Biochemist: The target is an XRE family transcriptional regulator: MQKLTKKQKLRKQELKPKTKLRKERKKHELTTVFMADLIGLKDRRQYEQKESGKAPFHDYEISIISNYFHKTESELFF

The starting nanobody, numbered sequentially like the target, is: QVQLVESGGGLVQVGGSLRLSCVVSGSISSNAALGWYRQAPGKRREMVADILGGGLTAYAGSVKGRFTISRDNAKKTSYLQMNNVKPEDTGVYYCRLVTVKSYWGQGTQVTVSS

Structural biologist: Every structure and binding outcome here comes from computation rather than experiment.

Biochemist: What does A33Y+S102D do? The binder's A33, in CDR1, grazes target L38, and its S102, in CDR3, rests on target N67.

Structural biologist: The mutant ranks far lower than the start, which remains the working design. No reliable complex is predicted, so contacts cannot tell us which substitution is responsible.

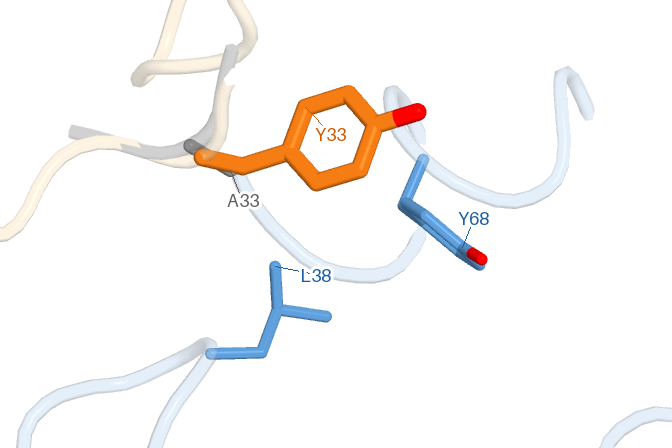
A33Y near target L38 and Y68, with the old side chain gray, the new one orange and target residues blue. Dashes in these pictures mark polar contacts in a single prediction; the text goes by what most predictions agree on, which may be fewer bonds.

Biochemist: And L52A+S102E? Here L52 in CDR2 lies against target F34, D37 and L38, and S102 against target N67.

Structural biologist: It ranks higher and becomes the working design. A52 keeps only D37, while E102 hydrogen-bonds to target H70, which loses a hydrogen bond with binder Y37 and packing with binder W104. The binder's G55 and L56 backbones now bond to D37, and its K64 forms a salt bridge with target E29. Alanine may let the loop settle closer, though either substitution could account for the gain.

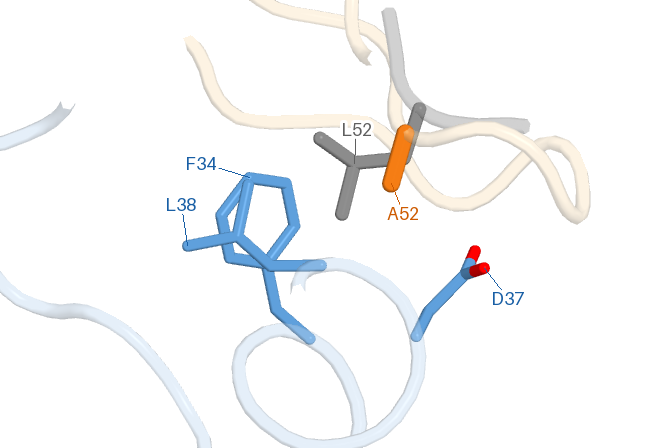
L52A with target F34, D37 and L38.

Biochemist: What about V98S+E102Y? In CDR3, V98 sits against target N67 and Y68, and E102 bonds to target H70.

Structural biologist: This is expected to be a far weaker binder. It has no dependable pose; losing both nonpolar packing and a carboxylate partner for histidine could be why.

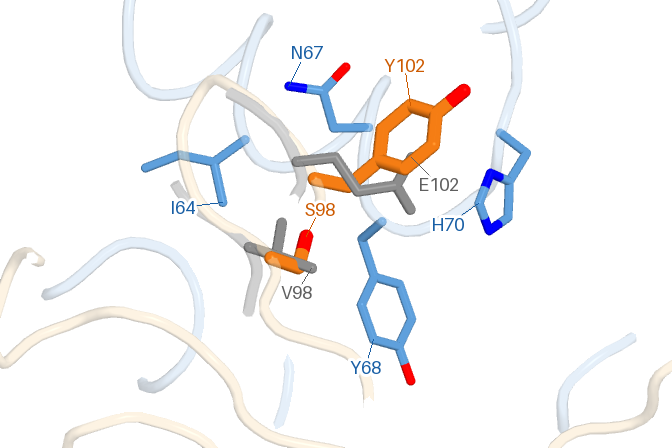
V98S+E102Y with target I64, N67, Y68 and H70.

Biochemist: How does A52S+G54L+R96F fare? A52 and the G54 backbone contact target D37, while R96 in CDR3 hydrogen-bonds to target H70 and the backbone of target N67 and Y68.

Structural biologist: It ranks far lower, with no convincing placement. Phenylalanine cannot make arginine's hydrogen bonds, but three simultaneous substitutions leave the cause open.

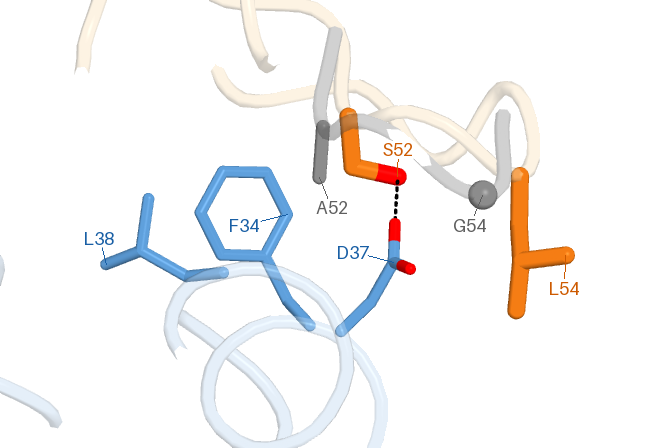
A52S+G54L with target F34, D37 and L38.

Biochemist: And G53Y, where the CDR2 glycine only brushes target D37?

Structural biologist: A weaker binder is expected. Tyrosine makes equally little contact, so the contacts don't explain the drop.

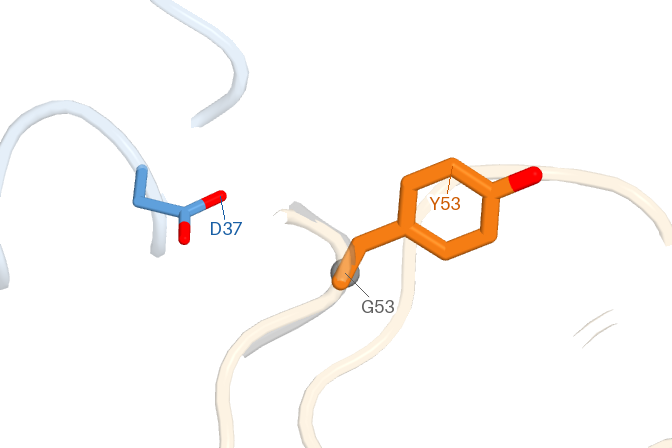
G53Y with target D37.

Biochemist: What of R96I, at the arginine bonded to target N67, Y68 and H70?

Structural biologist: That ranks lower. Isoleucine merely grazes H70, and although binder Y37 regains its bond there, this apparently cannot replace arginine's long reach and multiple hydrogen-bond donors.

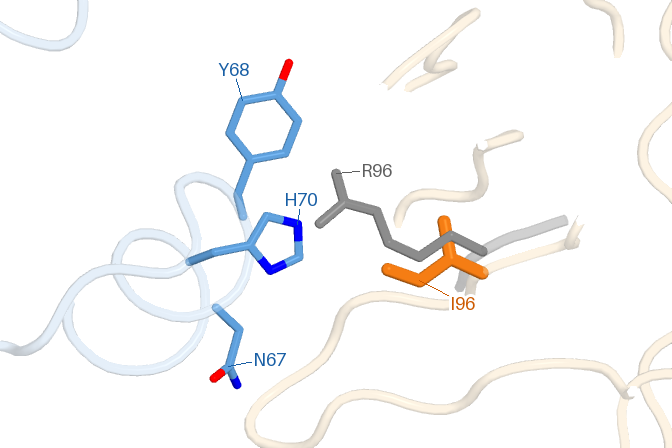
R96I with target N67, Y68 and H70.

Biochemist: The binder's L34, in CDR1, has no consistent target contact. What does L34M do?

Structural biologist: The ranking is essentially unchanged, so leucine stays. Methionine doesn't engage the target either, which probably explains it.

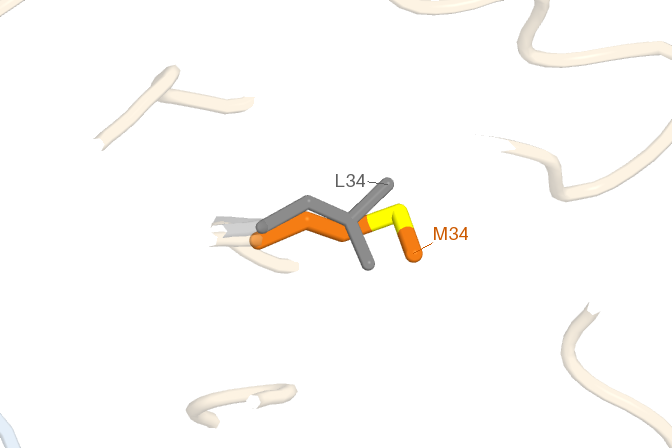
L34M, with no target residue close enough to draw.

Biochemist: And A58W+V100E? A58 in CDR2 meets target F34; V100 in CDR3 lies against target Y60 and S63, its backbone bonded to target N67.

Structural biologist: It is expected to be a much weaker binder, and no trustworthy pose emerges. Tryptophan might crowd F34, or glutamate might bury a charge beside Y60.

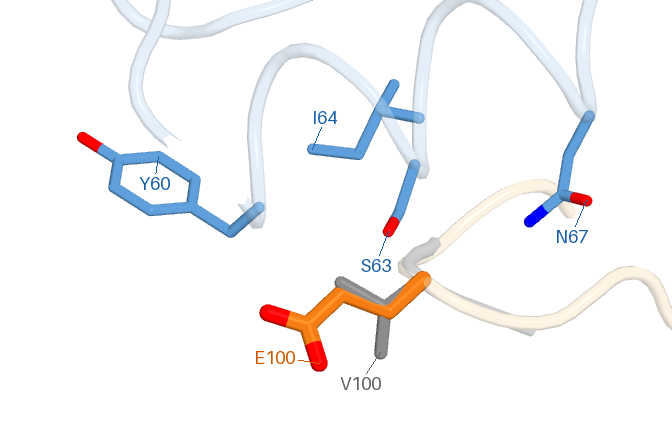
V100E with target Y60, S63, I64 and N67.

Biochemist: How about A52D+R96Y? A52 touches target D37, and R96 bonds to target N67, Y68 and H70.

Structural biologist: This mutant ranks far lower and cannot be placed with confidence. Aspartate could repel D37, and tyrosine is unlikely to reproduce arginine's network.

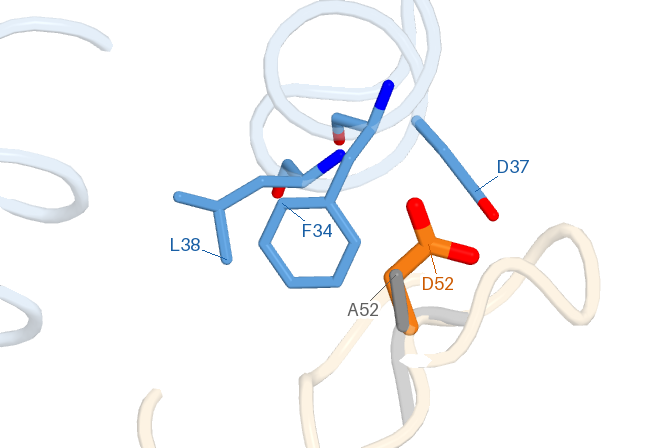
A52D laid onto the working design's pose, with target F34, D37 and L38.

Biochemist: What happens with L56A? That CDR2 leucine covers target V33, F34 and D37, with a backbone bond to D37.

Structural biologist: It is expected to be a stronger binder and is carried forward. Alanine gives up V33 but keeps the rest, while binder D50 gains packing against F34, and binder E102 against target H70. Less bulk here may let the whole nanobody seat more snugly.

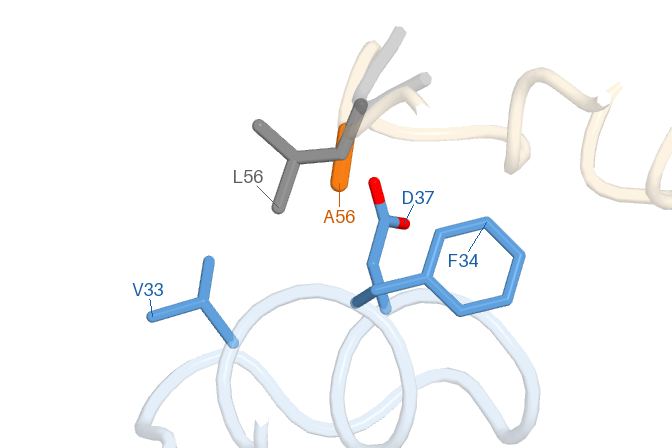
L56A with target V33, F34 and D37.

Biochemist: And A52G+G53R? A52 rests on target D37, which G53 hardly reaches.

Structural biologist: The pair ranks lower. G52 only skims target F34 and D37, and R53 forms no salt bridge with D37. Lost methyl packing or an altered loop shape could be responsible.

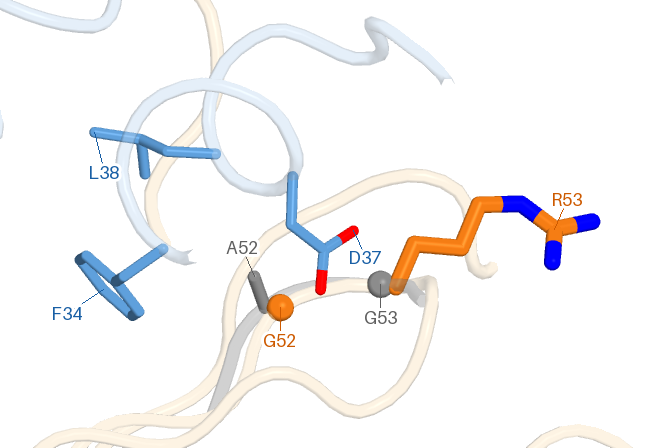
A52G+G53R with target F34, D37 and L38.

Biochemist: What about G54S+A56Y+T57S? The G54 and A56 backbones bond to target D37, A56 lies against target F34 and D37, and T57 grazes F34.

Structural biologist: It ranks far lower. S54 adds a bond to D37 and Y56 reaches target V33, yet binder E102 loses its packing against target H70. Bulk at 56 may undo the snug seating, though that substitution isn't isolated.

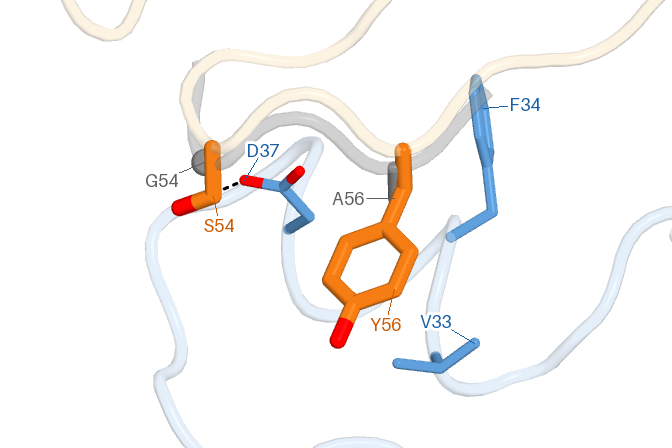
G54S+A56Y with target V33, F34 and D37.

Biochemist: And A52P+A56S+E102D? On the target, A52 contacts D37, A56 contacts F34 and D37, and E102 contacts H70.

Structural biologist: It ranks about level, so the working design stands. P52 adds target F34 and L38, and S56 another bond to D37. However, the shorter D102 trades H70 for target N67, which binder V98 loses. Gains and losses may cancel.

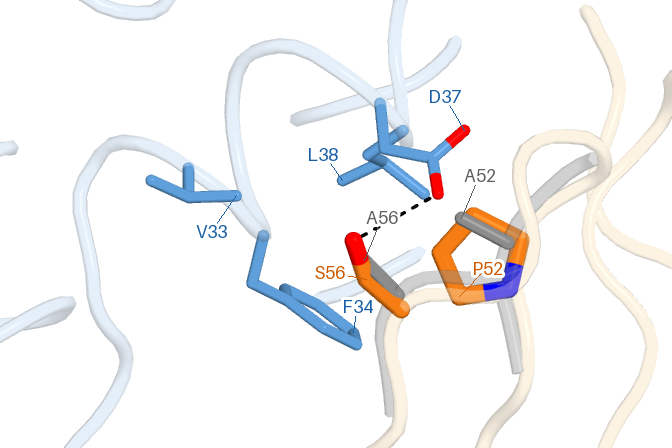
A52P+A56S with target V33, F34, D37 and L38.

Biochemist: How does A33L+G54L+K101Y fare? A33 brushes target L38, the G54 backbone bonds to target D37, and K101 in CDR3 skims target N67.

Structural biologist: This ranks higher and is the new working design. L33 nestles against target F34, L38 and Y68. L54 keeps its backbone bond and lies along target D37 and K42, binder G53 gains a backbone bond to D37, and Y101 remains peripheral. Filling the hydrophobic patch plausibly helps, but no single substitution can take the credit.

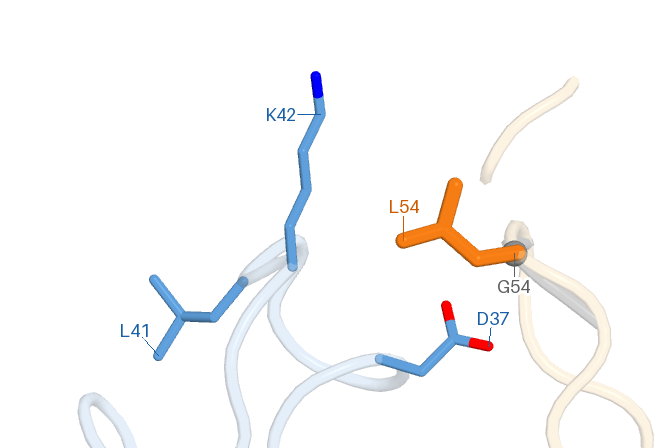
G54L with target D37, L41 and K42.

Biochemist: And T99S, where the CDR3 backbone bonds to target N67?

Structural biologist: Predicted binding is about the same, and threonine stays. Serine preserves the bond, suggesting that threonine's methyl matters little.

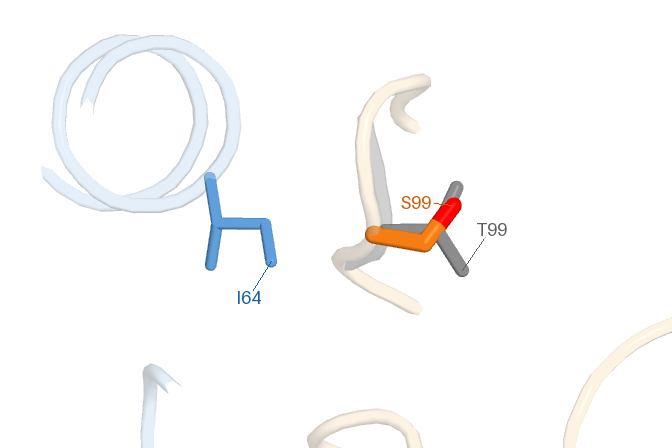
T99S with target I64.

Biochemist: What of L33M+L54F+T99P? L33 contacts target F34, L38 and Y68, L54 contacts target D37 and K42, and T99 bonds to target N67.

Structural biologist: A far weaker binder is expected. M33 loses F34, while F54 adds target G40 and L41, and binder A56 reaches target V33. Proline, lacking a backbone NH, loses the N67 bond. Binder R96 also loses its bonds to target N67 and H70, and binder V98 its N67 packing, so proline may be disrupting CDR3.

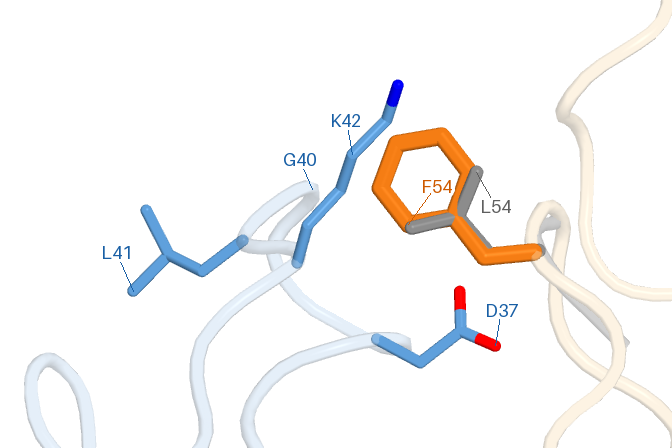
L54F with target D37, G40, L41 and K42.

Biochemist: And D50Y? This CDR2 aspartate sits against target F34 and Y68 and hydrogen-bonds to Y68.

Structural biologist: It ranks far lower. Tyrosine retains the packing but not the bond, and binder E102 loses target H70, although binder R96 now leans on it. The site seems to suit a compact hydrogen-bond acceptor.

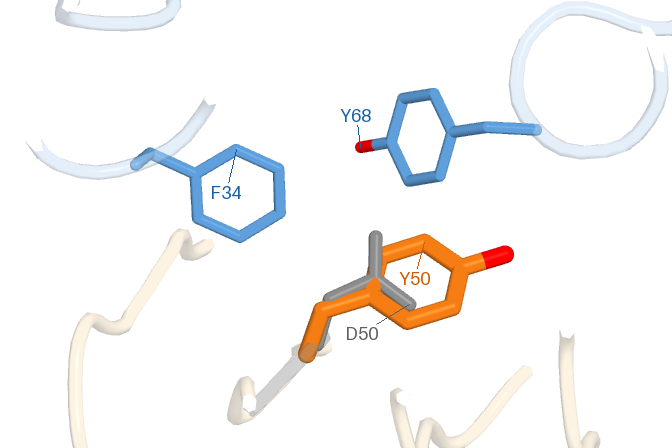
D50Y with target F34 and Y68.

Biochemist: What does L54F do alone, replacing the leucine against target D37 and K42?

Structural biologist: It ranks about the same, so leucine stays. The ring keeps those contacts and adds target G40 and L41 without evident benefit. That points to T99P or L33M for the earlier triple mutant's drop.

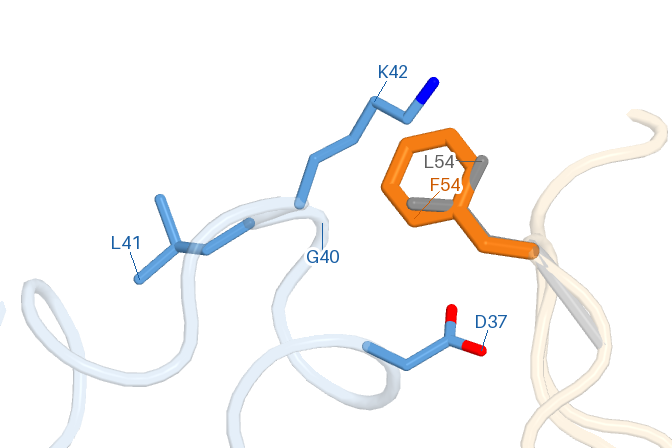
L54F with target D37, G40, L41 and K42.

Biochemist: And V100L+E102Y? V100 contacts target Y60, S63 and N67, and E102 bonds to and rests on target H70.

Structural biologist: This is expected to be a weaker binder. L100 loses S63, Y102 lies against N67 and H70 without a hydrogen bond, and binder R96 loses its bond to N67. The larger side chains may disturb the polar network.

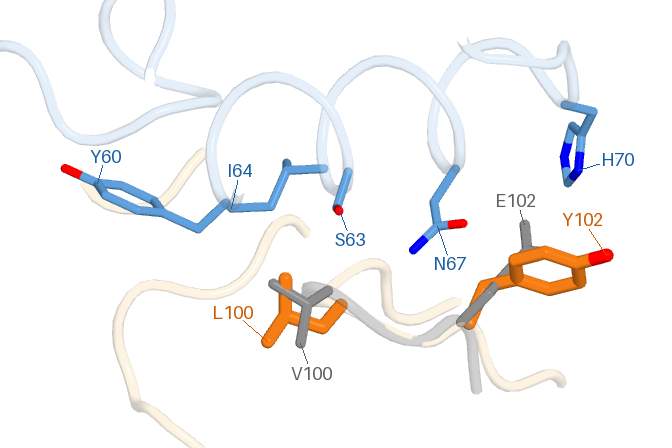
V100L+E102Y with target Y60, S63, I64, N67 and H70.

Biochemist: Which design comes out best overall?

Structural biologist: The one carrying A33L+L52A+G54L+L56A+K101Y+S102E, which ranks far higher than the start and has a confidently predicted interface: QVQLVESGGGLVQVGGSLRLSCVVSGSISSNALLGWYRQAPGKRREMVADIAGLGATAYAGSVKGRFTISRDNAKKTSYLQMNNVKPEDTGVYYCRLVTVYEYWGQGTQVTVSS

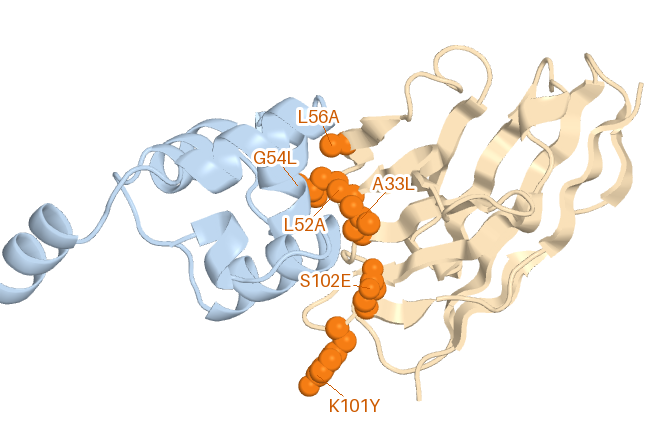
The whole final complex, target pale blue and binder pale orange, with side chains that differ from the start as orange spheres.

Biochemist: So what does this target want from a binder?

Structural biologist: The predictions favor a CDR2 whose backbone, from 53 to 56, hydrogen-bonds to target D37, with alanine at 52 and 56, glycine at 53, and leucine or phenylalanine at 54. Against the target's F34, L38 and Y68 patch, the favored design places a hydrophobic leucine at 33 and a hydrogen-bonding aspartate at 50. Around target N67 and H70, they favor binder R96 and E102 as polar partners, compact valines at 98 and 100, and backbone bonds from 99 and 100.

They argue against tyrosine at binder 50 or 53 and against replacing R96. Less certainly, since these come in combinations, they disfavor aromatic bulk at 33, 56, 58 or 102, negative charge at 52 or 100, and proline at 99.